Redesigning a nanobody against a putative viral tail protein

The target is a putative tail protein from a viral metagenome, possibly a single domain of it: MASTLAQIRAGIATRLRTITGLRAYPYPVDNIAEVPAVVVATLSGDFLPVYSGAGWSGEARLVLLTGEATSEESWAALDVFLQAQGASSINAAFDGDTSLGLTDVSASIIRFENAGRREVGDPPTFLVGADFILRIEQGG

The starting binder is a 116-residue nanobody: EVQLVESGGGLVQAGGSLRLFCAASGFTVSGALMAWLRQAPGKRREWVALIETDGSTAYADSVKDRFTISRDNAKNTVSLQMNSLKPEDTAIYFCARILEAFRFLWGQGTQVTVSS

Here is the predicted structure of the unmutated complex.
């Protein structure tokens, strides 16, 4: 009974929703109505041929957006989300519970990247954000 | 050439059923994250259903248990079975391939109108 990709996405969103004031989307969206928000974007990895079943090992990219790039509040919020610990820490949301609510999954944030100003949408809007890379092991 | 073509829309009475189809060319649907979205008049486009590369599915709360997304890898199509239709389901329905967090490949859409 291997957890599916849809279940993994839902578990990720559930962990992120433990952060008050953060809207979590388990799938990419073509627009963001409210910030701060996080989108579970791409998943990538290898399907592992296992003796008694299939497993999955890889990464999920989480895209955080905190607000407009002209707002000092947006930049201050980014710094808080990037911290290793704290009530608003993206890392801490997974550090205390790595299971995603699933019996065969372990997940943890391994890095962030691209922190700062970014373009979002068409026409583009300039927002503040960062990508978080979540390492996922499923199986066993 | 990469293309998505939706079909199967139309007028249906409330409580009725309709099945939408999306034909893909230029890529294989089995290797892609595919979705249906919809846009009602005067509203923003919203997510409806999606199917992952492993075949697992997810639904918006408003359509859960009424709509079923499925995939036919041999025909390279994705479909949306819509049951127990309500007037609020009236919208243009778009088939999409999700490429990145904010990058989608869209079809032209198919109109679904549910009359009371």
């Amino acid at each position: 009974m291997a957890s599916t990709l849809a279940q993994i996405r839902a578990g990720i969103a559930t962990r992120l929703r433990t952060i008050t004031g953060l809207r979590a989307y388990p799938y990419p969206v073509d627009n963001i109505a409210e910030v701060p928000a996080v989108v579970v974007a791409t998943l990538s990895g290898d399907f592992l041929p296992v003796y008694s079943g299939a497993g999955w090992s890889g990464e999920a990219r989480l895209v955080l957006l905190t607000g407009e790039a002209t707002s000092e509040e947006s930049w201050a919020a980014l710094d808080v989300f990037l911290q290793a610990q704290g009530a608003s820490s993206i890392n801490a949301a997974f550090d205390g519970d790595t299971s995603l609510g699933l019996t065969d999954v372990s997940a943890s944030i391994i890095r962030f990247e691209n922190a700062g100003r970014r373009e979002v949408g068409d026409p583009p809007t300039f927002l503040v954000g960062a990508d978080f890379i979540l390492r996922i092991e499923q199986g066993g | 050439e990469v293309q998505l073509v939706e079909s199967g829309g139309g007028l249906v009475q409330a409580g009725g059923s309709l099945r939408l189809f999306c034909a893909a060319s230029g890529f294989t649907v089995s290797g892609a994250l595919m979705a249906w979205l919809r846009q009602a008049p005067g509203k923003r486009r919203e997510w409806v259903a999606l199917i992952e590369t492993d075949g697992s599915t997810a639904y918006a709360d408003s359509v859960k248990d009424r709509f079923t997304i499925s995939r036919d890898n041999a025909k390279n199509t994705v479909s949306l079975q819509m049951n127990s239709l309500k007037p609020e389901d009236t919208a243009i329905y778009f088939c999409a391939r999700i490429l990145e967090a904010f990058r989608f490949l869209w079809g032209q859409g198919t109109q679904v109108t549910v009359s009371s």

Both chains are numbered sequentially, without antibody numbering. The site centers on the target's Y27–A33 loop, with a helix carrying L5, A6 and R9 and a hydrophobic strand surface including V39, V63 and L65. Every structure and binding effect here is computed, not measured. All replacements are in the nanobody, and each mutant is compared with the reference, the best design so far.

1. Problem: What does F102M do in CDR3, where phenylalanine rests against target I32, V39, L65 and V120? Solution: The modelled interaction gets weaker. Methionine keeps only I32, so it probably covers this hydrophobic patch less well than the ring.

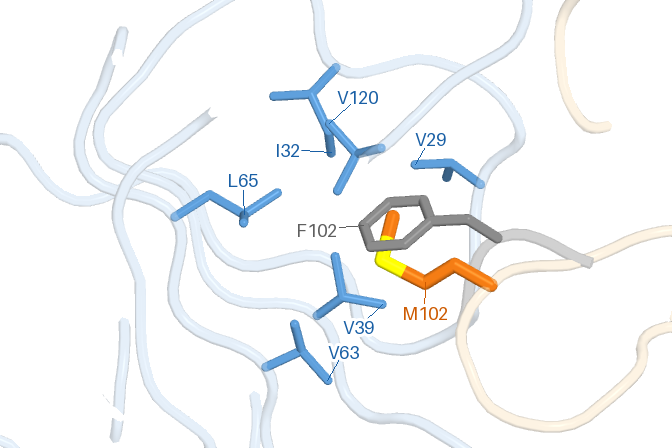
F102M near target I32, V39, L65 and V120, with the old side chain gray, the new one orange and target residues blue. Throughout, dashed lines are the polar contacts of just the one model drawn; some don't hold up in repeat predictions, and the text doesn't count them.

2. Problem: How do A101V and R103K fare in CDR3? A101 touches target V63, while R103 has no steady partner. Solution: The calculation favors the pair, which becomes the reference. V101 adds target V39 and A41, and K103 stays free. Binder E100 gains a salt bridge to target R61, while binder F102 trades V39 for D30 and a backbone hydrogen bond with V29. Valine's extra bulk plausibly reseats the loop, though neither replacement is tested alone.

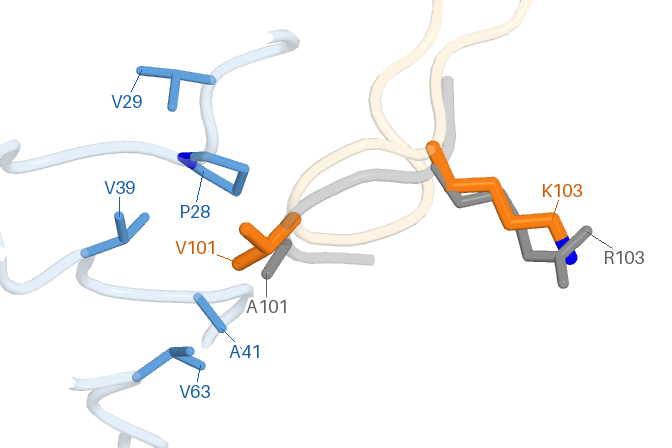
A101V and R103K, with target V39, A41 and V63.

3. Problem: What follows from L33I with F104S? L33, in CDR1, grazes target R9 and P28, and F104, in CDR3, covers P28, V29 and D30. Solution: The calculation strongly disfavors this mutant and finds no reliable binding position. Losing the ring's broad surface is a plausible cause, but L33I may contribute.

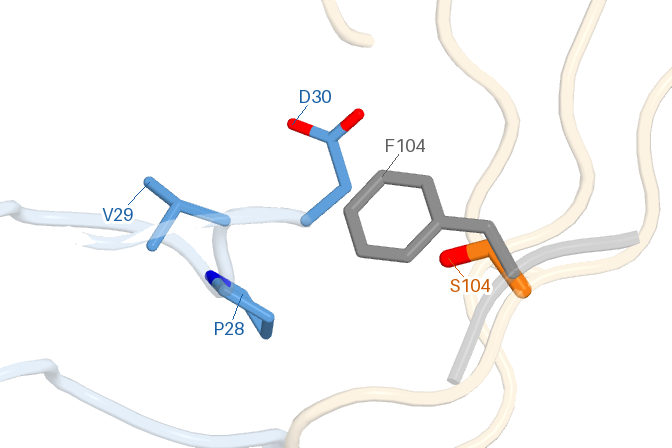
F104S laid onto the earlier design's pose, beside target P28, V29 and D30.

4. Problem: What does F102M do now that F102 touches target V29–I32, L65 and V120? Solution: Predicted affinity is essentially unchanged, and the reference stays. Methionine loses L65 but keeps D30–I32, V120 and the V29 backbone bond, adding another to target D122. The reseated loop may accommodate it better than in mutant 1.

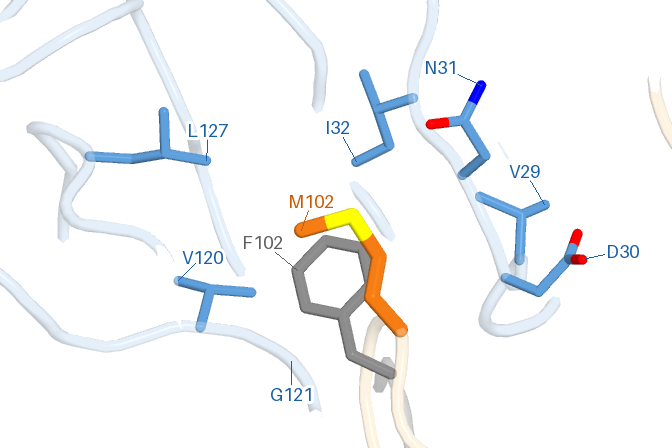
F102M among target V29, D30, N31, I32 and V120.

5. Problem: What happens with S56G in CDR2? Serine touches target T4 and hydrogen-bonds to the backbone of A6. Solution: The modelled interaction gets much weaker. Glycine only brushes these residues, and the missing hydroxyl probably costs an anchor at the start of the helix.

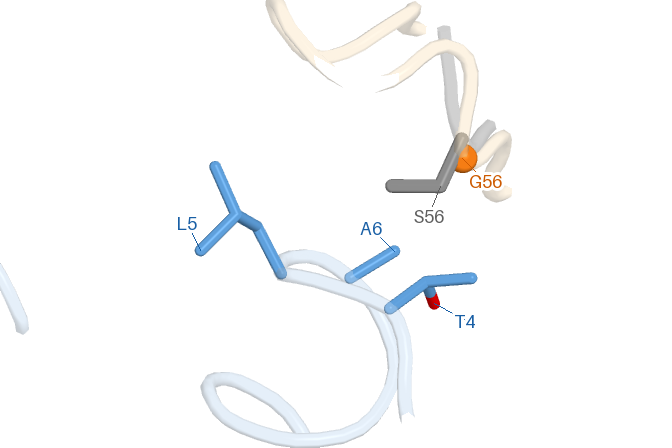
S56G beside target T4, L5 and A6.

6. Problem: How does S56L combine with F102E? S56 engages target T4 and A6, while F102 meets the central loop, L65 and V120. Solution: The pair is heavily disfavored, and its placement becomes uncertain. Leucine cannot supply serine's hydrogen bond, and glutamate brings charge to hydrophobic residues and the acidic target D30. Either could be responsible.

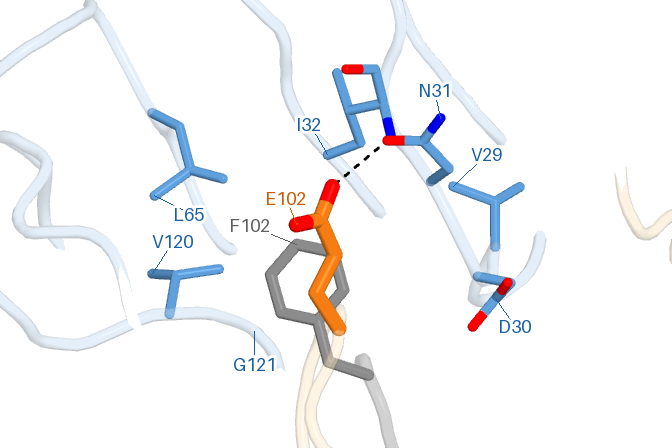
F102E with target D30, I32, L65 and V120.

7. Problem: What about E52L with F102Y? E52, in CDR2, touches target L5 and forms a salt bridge with R9, and F102 reaches from the central loop to L65 and V120. Solution: Together they are expected to reduce affinity. L52 touches L5 and A6 but loses R9. Y102 gains G121 and a hydrogen bond to the I32 backbone, but loses L65. The broken salt bridge is a likely cost, although the effects cannot be separated.

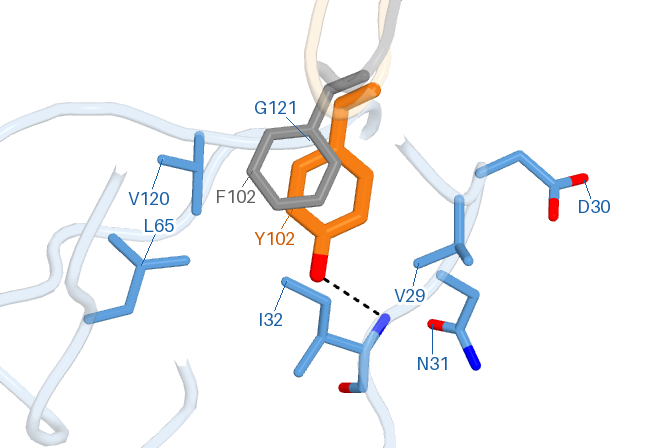
F102Y with target I32, L65, V120 and G121.

8. Problem: What does F104L do alone, where the ring lies over target P28, V29 and D30? Solution: The calculation strongly disfavors it, yielding no dependable complex. Hydrophobicity alone seems insufficient, and branched leucine may fit this stretch poorly.

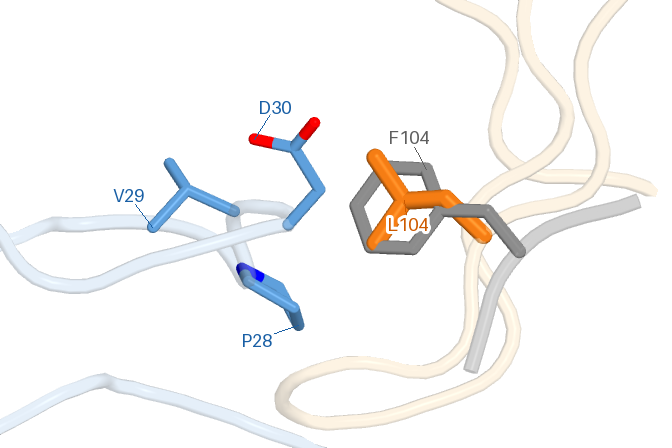
F104L beside target P28, V29 and D30.

9. Problem: How does L50I affect CDR2, where leucine leans against target Y27? Solution: The modelled interaction gets stronger, and this mutant becomes the reference. I50 keeps Y27, and binder L33 now meets it too. Moving the side chain's branch point may let both settle around the tyrosine.

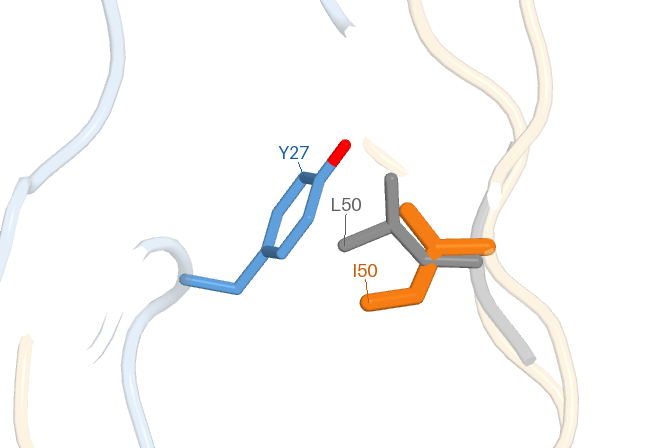
L50I beside target Y27.

10. Problem: What comes of L33E with F104L? L33 now touches target Y27, and F104 still spans P28–D30. Solution: The pair is sharply disfavored, with no trustworthy docked arrangement. F104L had that effect alone on the previous reference, so this says little about glutamate at 33.

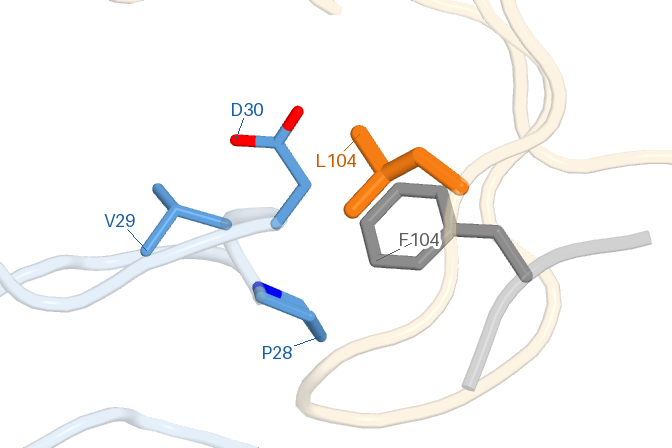
F104L with target P28, V29 and D30.

11. Problem: How do V101A and F104M fare? V101 contacts target V39 and V63, and F104 covers P28–D30. Solution: Affinity is expected to fall. A101 loses V39, and M104 loses P28. The backbone bond with target V29 passes from binder F102 to A101, while F102 shifts from D30 and N31 toward V39 and V63. Both replacements remove nonpolar surface, so either may contribute.

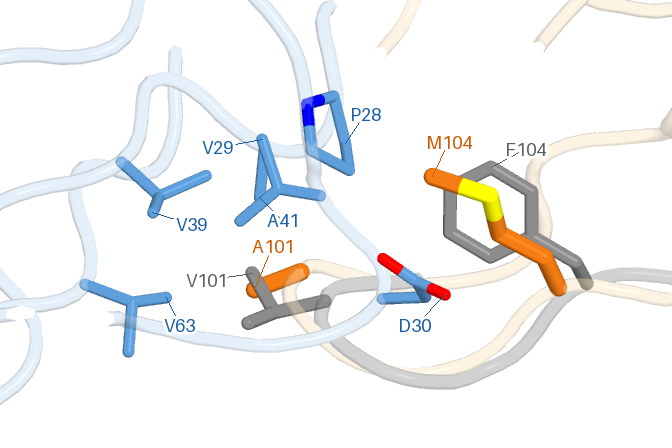
V101A and F104M with target P28, V29, D30, V39 and V63.

12. Problem: What is the effect of L33S with I98V? L33 meets target Y27, and I98, in CDR3, meets P28. Solution: The calculation disfavors them by a wide margin and cannot place the nanobody with confidence. Both trim hydrophobic side chains facing the same loop, serine more drastically, but this mutant cannot apportion the effect.

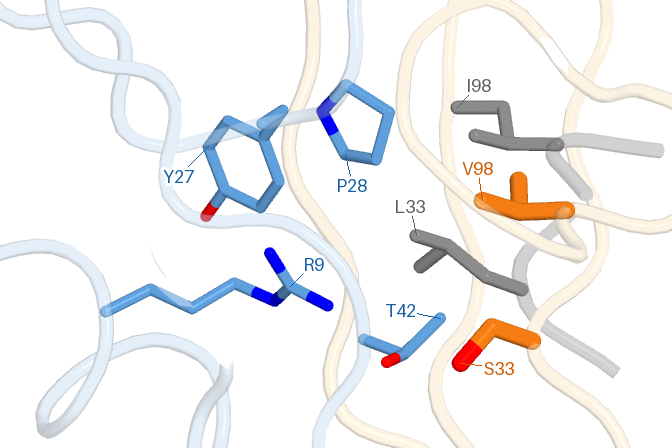
L33S and I98V near target Y27 and P28.

13. Problem: What does E100D do in CDR3, where glutamate forms a salt bridge with target R61? Solution: It is expected to enhance affinity and becomes the reference. The bridge persists, so the contacts do not explain the gain. A shorter side chain may simply give up less freedom on binding.

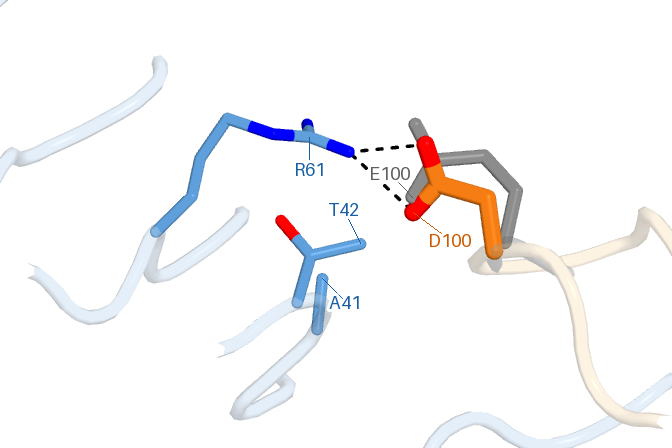
E100D with target A41, T42 and R61.

14. Problem: How does S56R fare at the contact with target T4 and the A6 backbone? Solution: Arginine is strongly disfavored, leaving the binding mode unresolved. It can donate hydrogen bonds but is probably too long for serine's place.

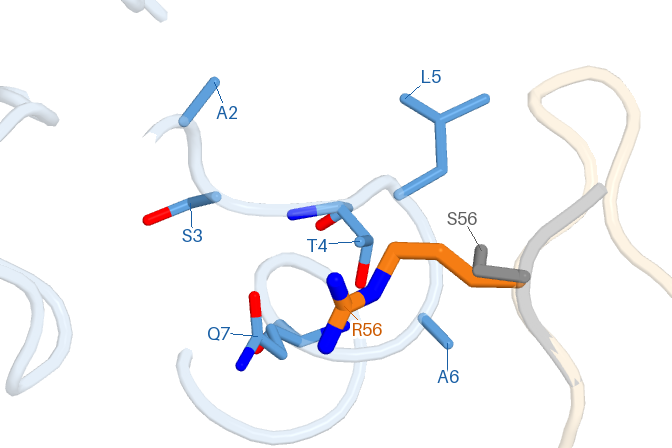
S56R laid onto the earlier design's pose, beside target T4, L5 and A6.

15. Problem: What does T53L do in CDR2, where threonine only skims target L5? Solution: The modelled interaction hardly changes, and the reference stays. Leucine is just as marginal a contact, suggesting that this position lies at the rim.

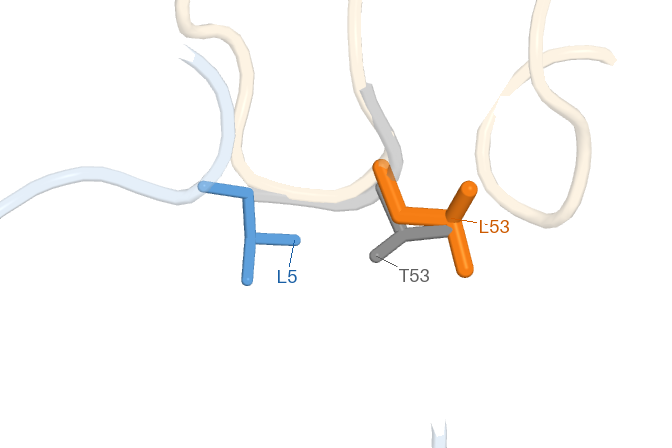
T53L near target L5.

16. Problem: What does I98V do alone, at the contact with target P28? Solution: The calculation rates it about level with the reference, which is retained. Valine still reaches P28. This points to L33S as the likelier liability in mutant 12, although that mutant lacked E100D.

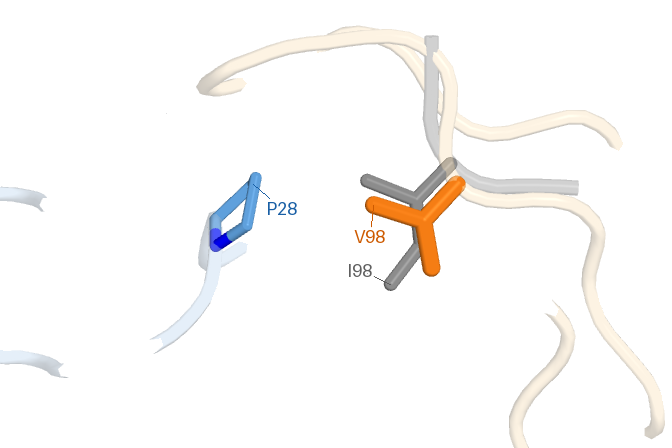
I98V beside target P28.

17. Problem: What happens when S56E replaces the serine facing target T4 and A6? Solution: A large drop in affinity is predicted. Glutamate keeps T4 but loses the A6 hydrogen bond, and binder E52 no longer lies snugly against target R9. Every replacement tried here fits a need for a small side chain that can hydrogen-bond.

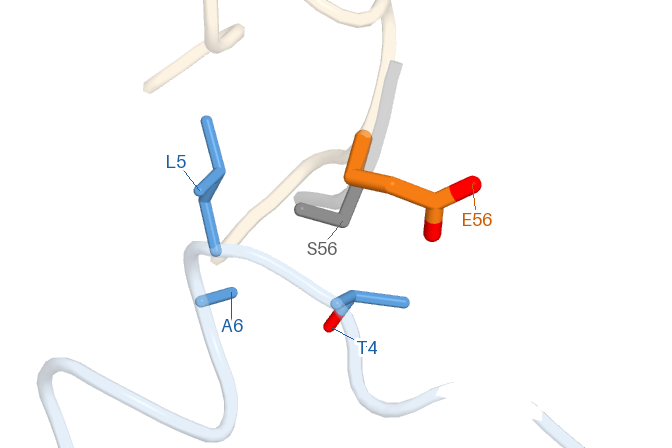
S56E beside target T4, L5 and A6.

The best design is mutant 13, which carries L50I, E100D, A101V and R103K. It is strongly favored over the start, with a confidently predicted interface: EVQLVESGGGLVQAGGSLRLFCAASGFTVSGALMAWLRQAPGKRREWVAIIETDGSTAYADSVKDRFTISRDNAKNTVSLQMNSLKPEDTAIYFCARILDVFKFLWGQGTQVTVSS

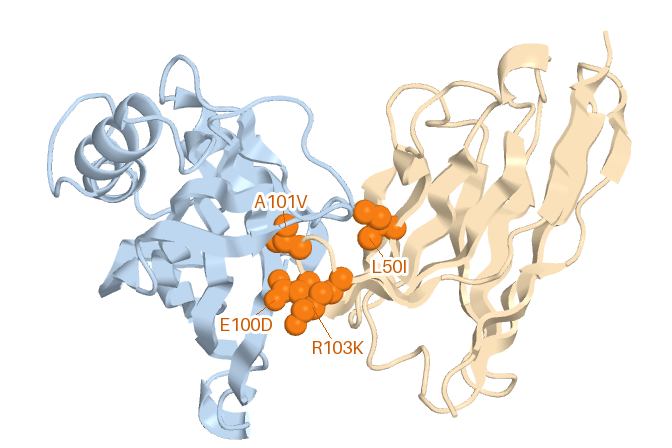
The final complex, with the target pale blue, the binder pale orange and side chains that differ from the start as orange spheres.

Against this target, the predictions favor shape-matched hydrophobic side chains around the central loop. Binder I50 and L33 meet target Y27, isoleucine or valine at 98 meets P28, and F104 covers P28–D30. Binder V101 reaches target V39 and V63, while F102 spans the loop, L65 and V120, with methionine comparable only in the reseated CDR3.

Polar anchors surround this core. The calculations favor serine at binder 56 for the target A6 backbone, and aspartate over glutamate at 100 for target R61. The best design also keeps binder E52 paired with target R9. Its framework R45 and W106 meet target D30, and its D54 bonds to the L5 backbone, though these last three are never varied.

The predictions argue most clearly against glycine or long side chains at binder 56 and leucine at 104. Evidence from paired replacements also cautions against polar residues at 33, charge at 102 and removing the acid at 52.